The target is an endonuclease/exonuclease/phosphatase domain-containing protein from Alphaproteobacteria.

Target sequence: MSKDPKNKRFVWRDPLRQKTIQKNILKAIRNRRGHRPSTMDHNHHDLVIASYNVHKCVGVDKIFDPKRIVRVIAEINADIIAVQETDKRFGERVGLLDLDYLHEETGLMPVPIITMSPNGHGWHGNALFYRNGHVHEVLQVKLPGMEPRGALIAELIMDAGPIRIIAAHFGLLRHSRNRQAKFILSLIEKREIMPTLMIGDLNEWRVGKGSSLTNLAPYFDVTLGTVPSFPSRFPFLALDRVFAFPHQLVSNIKSHYTPLSRVASDHLPIKAQVDLASATQVVKDMVSQAK

Starting minibinder: MTEEEREKLAEIIKKKAKKKFKEWVKENLGYEPTGLKAEIEKDEVEDDPNSKVLIIRGKDEHGRNFRFIEEIDLLEFLDYLQ

Folding the sequences together gives this model.
């Protein structure tokens, strides 16, 4: 990192100091457990983020229609969107998205990754798209567990400051999800402290005790913003999630339910508002107090 | 296994993993990555001393940096690399 002049924007380069500061932040969060974060003003946000499992671009009508998926993404109008099931799962892992149409309709560009195949779009079916700022660094993570699952950890530089996006598609087995959650947190504790979102299809329907997602607490507040996203025709399971650090980073978490989105995939998209400017200041204050 | 033996095994794994990754990219993606480095770090989550975090870094055919990260077991992963 220090030998790459293109990455001069980050000041923190001592992983042990970062880990110590983060440990102190988490200790402070635990000491305030049960304290409700301040509600942000309803209309203050500078980004819209989303997550969408596109089910290989096959709708509940069993029609493969990548352009229909793009039209749903355009309806969402997100600045950053994580997409799951973008490639065929086996074989040559051919990418299924209409990337040209996506860019033309939304301005969204893929976060650059080494794909699983030359014609692939994702990493274990995960892709991340953005339209503002620039990509500082990407980690392509093979998640532990019985299934071949992955995550993308992207650090972007936005006008309002840096943001980390963890785009994940967790496994179907609870034990696998427990390990996956713990592993992701262990990776980010060594990195520079910044506003962080975790978004994706986490395959966990339980809320509260018994949920594999409790491993993400207290770094993420896993009790807020749970919305049904599956099945898209009659949603009652909250498989798709948005989590945030600091907890004030996101608001107004909703499923995107329209005549088009209820047909285009067996999952609904979820979306949320982000106040990165305020969250950047909160992180600065947390880091200063944790020293 | 002693910690000295684990360190020797880790050095073997780094060399073999880098070679296998380079070969896989060439065979499946049609180019050779440059600047390849392999690192093995402590697994902060698992108590098993054989559990490690493998990191492979390099540049793709467009000169863009990549970083792959995987949790491995030293003995199982050595078998996989052969």
């Amino acid at each position: 990192m220090s030998k790459d002049p293109k990455n001069k924007r980050f000041v923190w380069r001592d992983p042990l100091r970062q880990k110590t500061i983060q440990k102190n932040i988490l200790k402070a969060i635990r000491n305030r457990r049960g304290h409700r974060p301040s509600t942000m003003d309803h209309n203050h946000h500078d980004l819209v983020i989303a997550s969408y499992n596109v089910h290989k671009c096959v709708g509940v009508d069993k029609i493969f229609d990548p352009k229909r998926i793009v039209r749903v993404i355009a309806e969402i109008n997100a600045d950053i969107i994580a997409v799951q099931e973008t490639d065929k799962r086996f074989g040559e892992r051919v990418g299924l998205l209409d990337l040209d149409y996506l860019h033309e309709e939304t301005g969204l560009m893929p976060v650059p990754i080494i794909t699983m195949s030359p014609n692939g779009h994702g990493w274990h079916g995960n892709a991340l798209f953005y339209r503002n700022g620039h990509v500082h660094e990407v980690l392509q993570v093979k998640l532990p567990g019985m299934e071949p699952r992955g995550a993308l950890i992207a650090e972007l530089i936005m006008d309002a400051g840096p943001i980390r996006i963890i785009a994940a598609h967790f496994g179907l087995l609870r034990h696998s999800r427990n390990r996956q959650a713990k592993f992701i947190l262990s990776l980010i504790e060594k990195r520079e402290i910044m506003p962080t979102l975790m978004i994706g299809d986490l395959n966990e329907w339980r809320v509260g005790k018994g949920s594999s997602l409790t491993n993400l607490a207290p770094y993420f507040d896993v009790t807020l913003g749970t919305v049904p996203s599956f099945p898209s025709r009659f949603p009652f399971l909250a498989l798709d999630r948005v989590f945030a650090f600091p907890h004030q980073l996101v608001s107004n978490i909703k499923s995107h339910y329209t005549p088009l989105s209820r047909v285009a995939s067996d999952h609904l998209p979820i979306k949320a508002q982000v106040d990165l400017a305020s969250a950047t200041q909160v992180v600065k204050d947390m880091v200063s107090q944790a020293k | 296994m002693t910690e000295e033996e684990r360190e020797k095994l880790a050095e073997i794994i780094k060399k073999k993993a880098k070679k296998k990754f380079k070969e896989w990219v060439k065979e499946n993606l049609g180019y050779e990555p440059t600047g390849l480095k392999a690192e093995i770090e402590k697994d902060e989550v698992e108590d098993d001393p054989n559990s490690k975090v493998l990191i492979i870094r390099g540049k793709d055919e467009h000169g863009r940096n990549f970083r792959f990260i995987e949790e491995i077991d030293l003995l199982e992963f050595l078998d996989y690399l052969q």

Every structure and every effect on binding described here comes from a computer prediction, not from a measurement.

The first mutant carries Glu70→Met in the binder's third strand, and predicted binding is far weaker. Glu70 lies against the target's Lys142 and forms a salt bridge with it. Methionine cannot pair charges this way, but the mutant has no reliable placement on the target, so the cause of the drop is uncertain. The starting design remains the template, the best design so far, on which each new mutant is built.

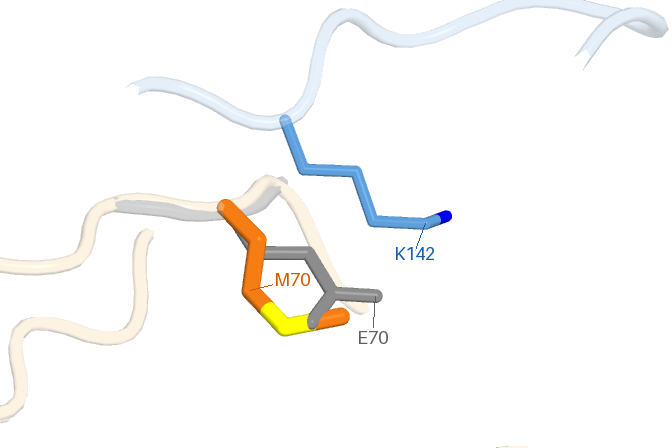
Glu70→Met beside the target's Lys142, with the old side chain in gray, the new one in orange and the target in blue. Each close-up shows one of several predicted models, with close polar atoms joined by dashes; the text follows the consensus of the predictions, so the two can differ.

One position along, Glu71→Asp also makes predicted binding much weaker. Glu71 forms a salt bridge with the target's Arg179 and rests against its Phe183, while the aspartate version cannot be docked with confidence. Aspartate keeps the charge but is one carbon shorter, so it may offer the aromatic ring too little nonpolar surface. The template stays as it is.

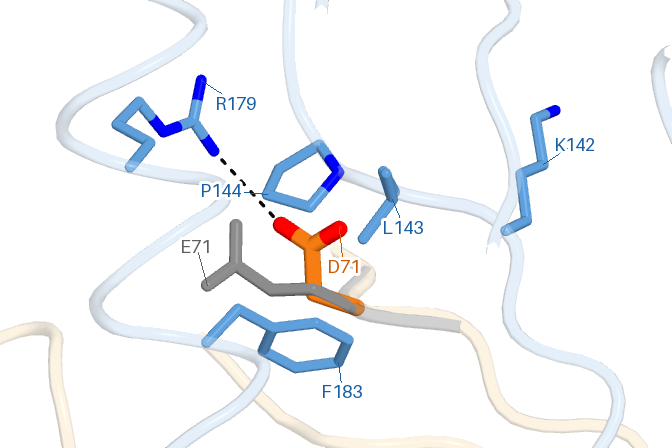
Glu71→Asp, with the target's Pro144, Arg179 and Phe183.

With Phe66→Trp, in the same strand, predicted binding is about the same. Either ring sits against the target's Ile114. In the binder's first helix, Trp24 and Leu29 pick up contact with Ile114, and Asn28 takes over from Leu29 at the target's Pro118. The larger ring seems to fit, but the rearrangement brings no net gain and is not kept.

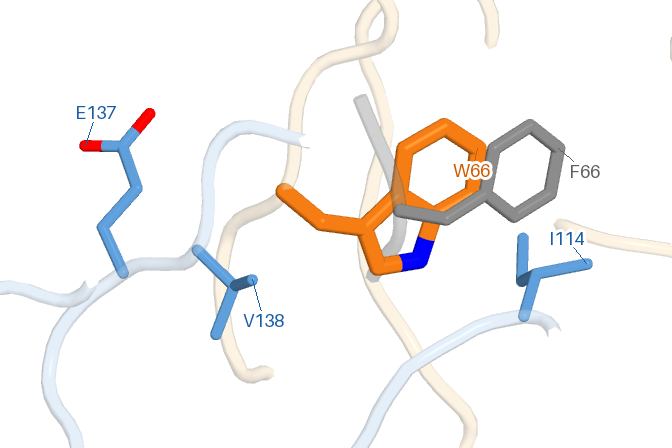
Phe66→Trp near the target's Ile114, Glu137 and Val138.

Arg67→Lys, at the next position in the strand, weakens predicted binding. Like arginine, lysine forms a salt bridge with the target's Glu137, makes a backbone hydrogen bond with its Gln140, and sits near the like charge of its Arg191. It even adds contact with the target's Leu139. These contacts don't explain the loss, and the template keeps arginine.

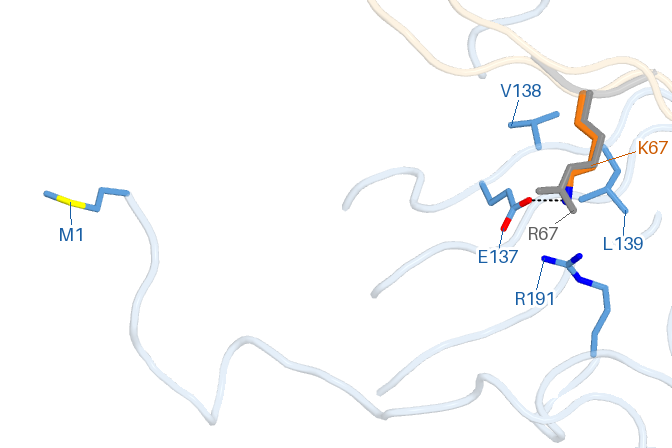
Arg67→Lys among the target's Glu137, Leu139 and Arg191.

Next comes Glu71→Pro, and predicted binding is stronger. Proline gives up the salt bridge to the target's Arg179, keeps the contact with Phe183 and adds one with Pro144. A compact nonpolar ring plausibly suits these two target rings better than an acid does, which would also fit the poor result with aspartate. This mutant becomes the template.

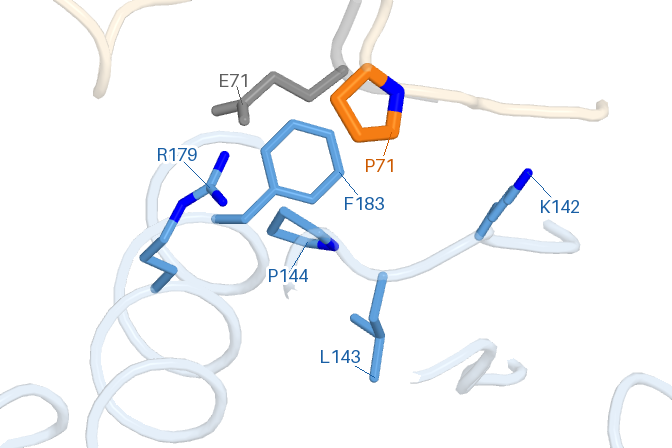
Glu71→Pro, with the target's Pro144, Arg179 and Phe183.

The replacement Phe66→Lys leaves predicted binding far weaker. Phenylalanine covers the target's Ile114, whereas the lysine mutant finds no convincing position on the target. Since tryptophan is tolerated here, the likely problem is putting a charge where a hydrophobic side chain meets a hydrophobic patch. Phe66 stays.

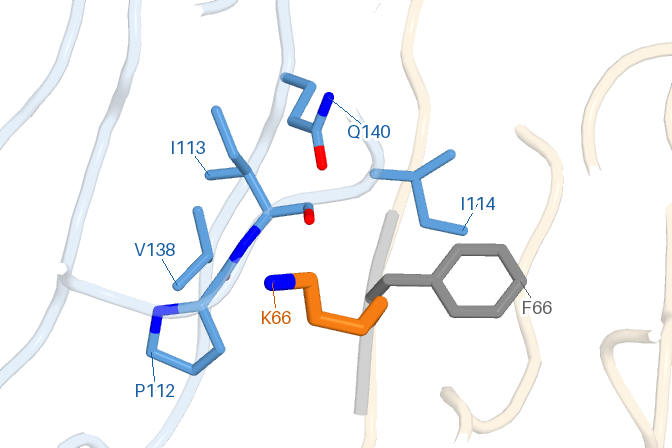
Phe66→Lys, overlaid on the template's pose, near the target's Pro112, Ile114 and Val138.

In the binder's first helix, Phe21→Val makes no real difference to predicted binding. The phenylalanine only grazes the target's Ile114, and the smaller valine makes no lasting contact with the target. There appears to be little to lose at this position in this template, which goes forward unchanged.

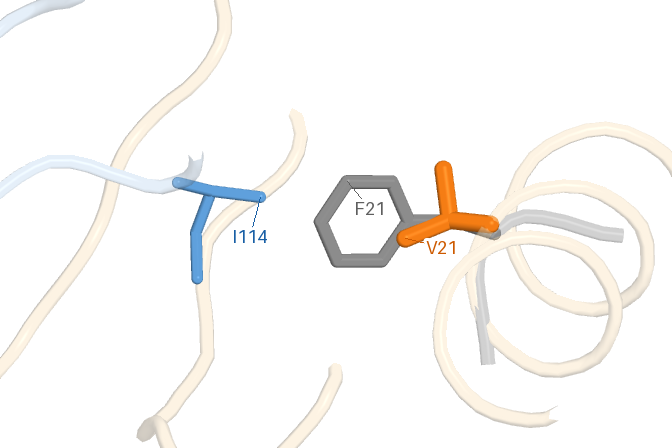
Phe21→Val and the target's Ile114.

Further along that helix, Leu29→Asn strengthens predicted binding. Leucine leans on the target's Pro118. Asparagine instead meets Ile114 and forms a hydrogen bond to Thr115 in the same target loop, while the binder's Asn28 gains contact with the target's Ser117. An amide can engage the loop's polar groups as leucine cannot, which may let the helix settle more snugly. Asn29 joins Pro71 in the template.

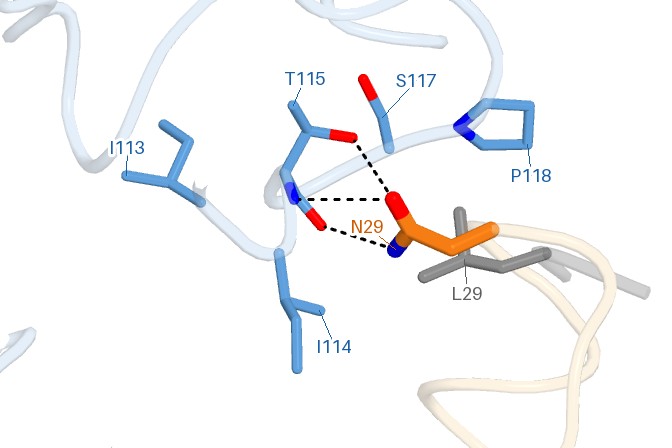
Leu29→Asn beside the target's Ile114, Thr115, Ser117 and Pro118.

Glu70→Met is now tried on this template, and predicted binding is essentially unchanged. Methionine still lies along the target's Lys142, without the salt bridge. Elsewhere, the binder's Trp24 loses contact with the target's Thr115, and the binder's Arg67 fits less closely against the target's Glu137. The same replacement is very costly in the starting design, so its effect depends on the background; perhaps Pro71 and Asn29 steady the complex enough to absorb it. It is not adopted here.

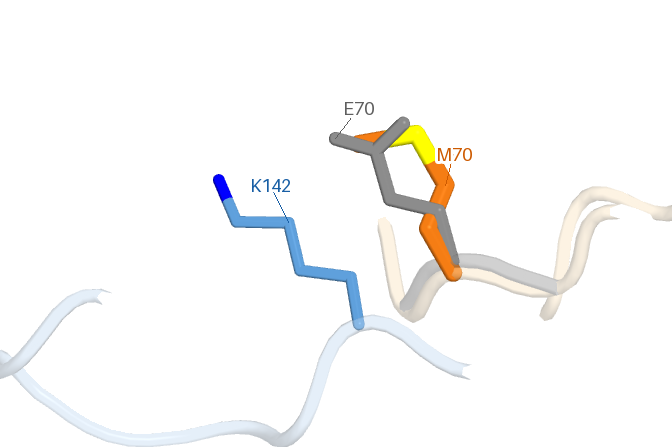
Glu70→Met next to the target's Lys142.

Arg67→Ile likewise leaves predicted binding about level. Isoleucine keeps arginine's contacts with the target's Glu137 and Leu139 and the backbone hydrogen bond to Gln140. It loses the salt bridge to Glu137 and a backbone hydrogen bond to Val138, but also removes a positive charge from beside the target's Arg191, so the effects may cancel. The binder's Trp24 and Asn29 also lose touch with the target's Thr115 and Ile114, respectively. The template is unchanged.

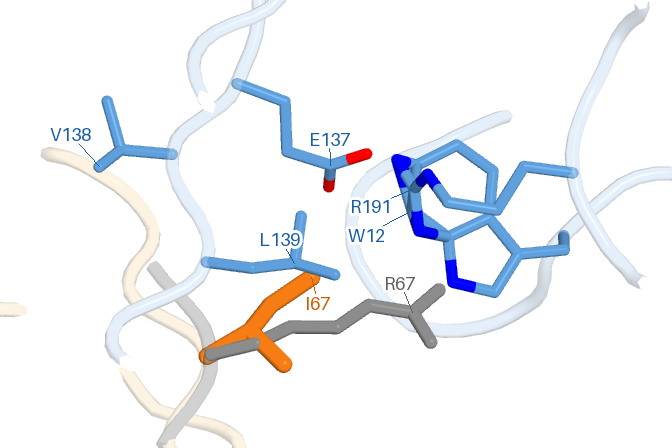
Arg67→Ile among the target's Glu137, Val138, Leu139 and Arg191.

With Glu76→Asp, in the binder's second helix, predicted binding is weaker. Neither side chain makes a persistent contact with the target, so the interface offers no explanation. Aspartate is generally less favorable in helices than glutamate, and an effect on the binder's own fold is possible. Glu76 is retained.

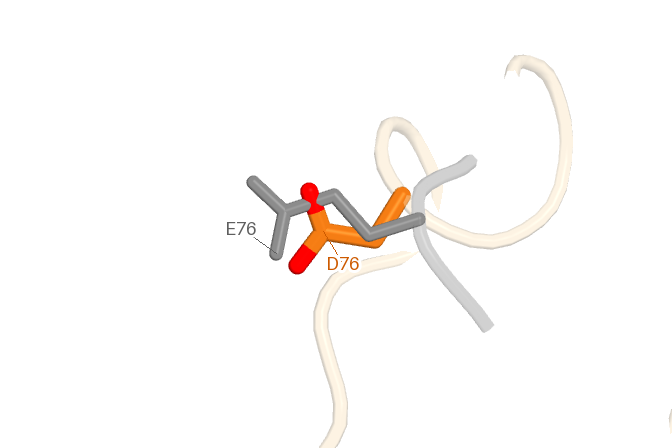
Glu76→Asp, with no target residue close enough to draw.

The next mutant combines Val25→Ile, Ile40→Val and Arg67→Ile, and predicted binding hardly moves. Position 25, in the first helix, touches the target's Ile114 with either side chain, while position 40, in the first strand, has no stable contact either way. Ile67 again lies against the target's Glu137 and Leu139, and the binder's Trp24 again loses the target's Thr115. The two conservative replacements look tolerated, though neither is tested alone, and this mutant is set aside.

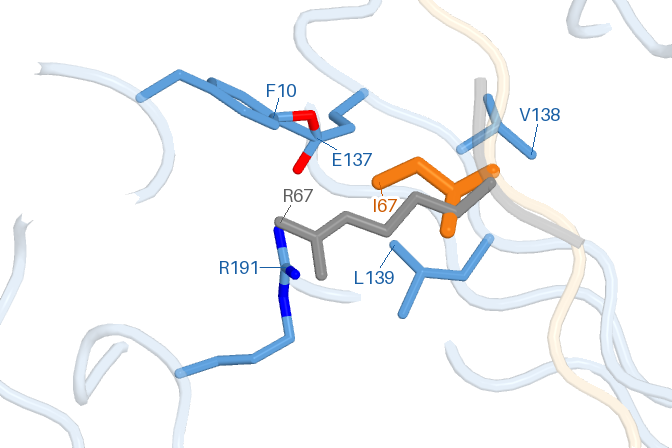
Arg67→Ile from this combination, near the target's Glu137, Leu139 and Arg191.

Together, Tyr31→Arg, Val53→Arg and Arg64→Lys make predicted binding far weaker. In the template, the loop residue Tyr31 brushes the target's Ile114, Val53 in the second strand meets the target's Phe183, and Arg64 in the third rests on the target's Pro112. The mutant yields no trustworthy complex and is dropped. A long, charged arginine beside Phe183 is a plausible culprit, but the three effects cannot be separated.

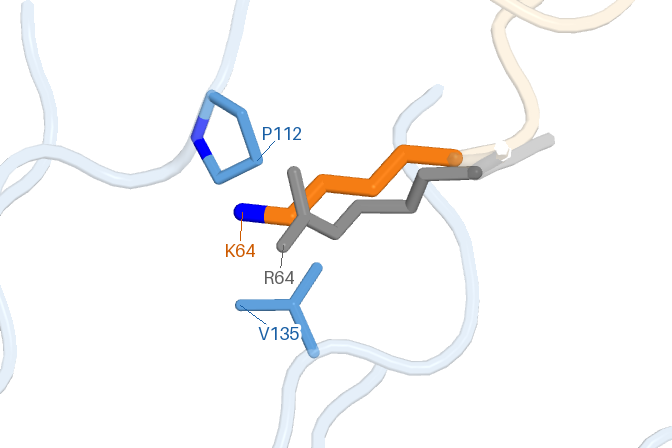
Arg64→Lys, overlaid on the template's pose, with the target's Pro112 and Val135.

Combining Arg67→Ile, Phe68→Ile and Glu70→Met in the third strand gives stronger predicted binding. Ile67 and Met70 keep their side-chain contacts with the target's Glu137, Leu139 and Lys142, minus the salt bridges. Ile68 retains phenylalanine's contacts with the target's Trp123 and Gln140 but no longer reaches Ile114. The binder's Trp24 and Ile69 also lose contact with the target's Thr115 and Val141, respectively.

Contacts alone don't account for the gain. Isoleucine favors strand conformations, so the new sequence may better support pairing with the target's strand. The replacements at 67 and 70 are each neutral on this template, but Phe68→Ile is not tested alone, so the benefit could come from it or from the combination. All three enter the template.

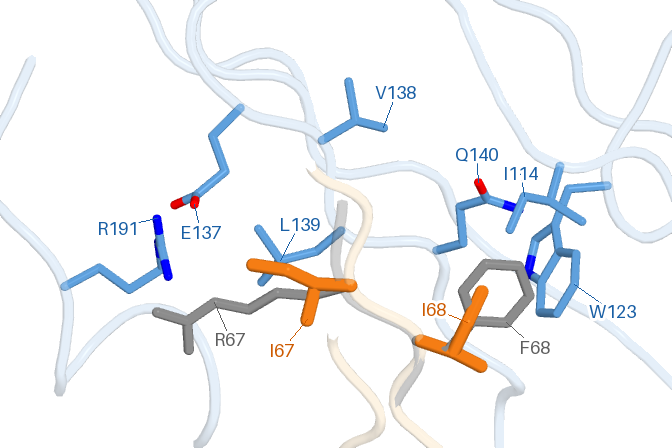
Arg67→Ile and Phe68→Ile, with the target's Ile114, Trp123, Glu137, Leu139 and Gln140.

After Met70→Gln, predicted binding is much the same. Glutamine lies against the target's Lys142 just as methionine does, suggesting that a long, uncharged side chain serves in this background whether it is polar or not. The template keeps Met70.

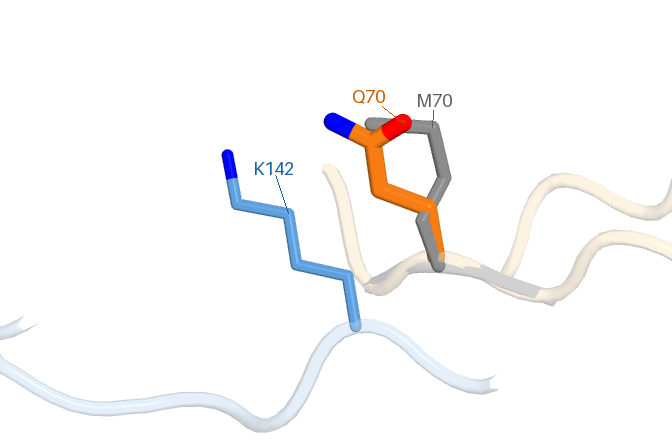
Met70→Gln beside the target's Lys142.

The best design overall carries Leu29→Asn, Arg67→Ile, Phe68→Ile, Glu70→Met and Glu71→Pro. Its predicted binding is far stronger than that of the starting design, and its interface is modelled with confidence.

Final sequence: MTEEEREKLAEIIKKKAKKKFKEWVKENNGYEPTGLKAEIEKDEVEDDPNSKVLIIRGKDEHGRNFIIIMPIDLLEFLDYLQ

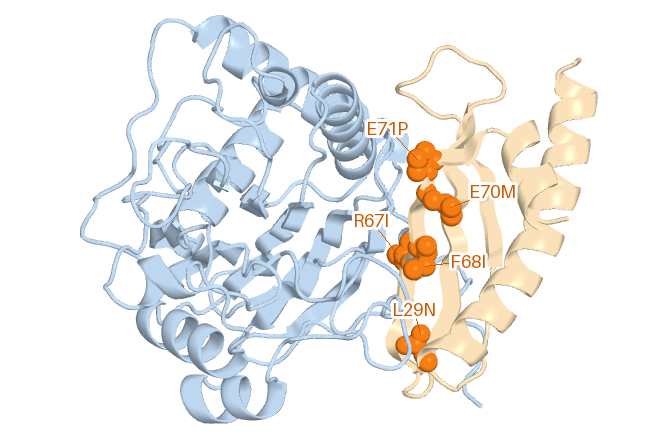
The whole final complex, with the target in pale blue, the binder in pale orange and the side chains that differ from the start as orange spheres.

For this target, the predictions favor a binder strand that pairs with the target's own, through backbone hydrogen bonds from binder positions 67 and 69 to the target's Gln140 and Lys142. Largely nonpolar side chains suit this strand. Ile67 meets the target's Glu137 and Leu139, Ile68 its Trp123, and Ile69 its Leu139, Phe183 and Leu187. Proline is preferred over either acid at 71, facing the target's Pro144 and Phe183, while position 70 accepts glutamate, methionine or glutamine once Pro71 and Asn29 are present.

At the target loop around Ile114, they favor an aromatic ring at binder position 66 and a hydrogen-bonding asparagine at 29, alongside the hydrophobic Phe21, Trp24 and Val25. The binder's Glu41, Glu44 and Glu46 form salt bridges with the target's Lys190, Lys19 and Arg179, though no mutant tests their worth.

The predictions argue against lysine at binder positions 66 or 67, aspartate at 71 or 76, and the combination of arginines at 31 and 53 with lysine at 64. Several of these replacements preserve charge, so chemical similarity alone is a poor guide to what this interface will accept.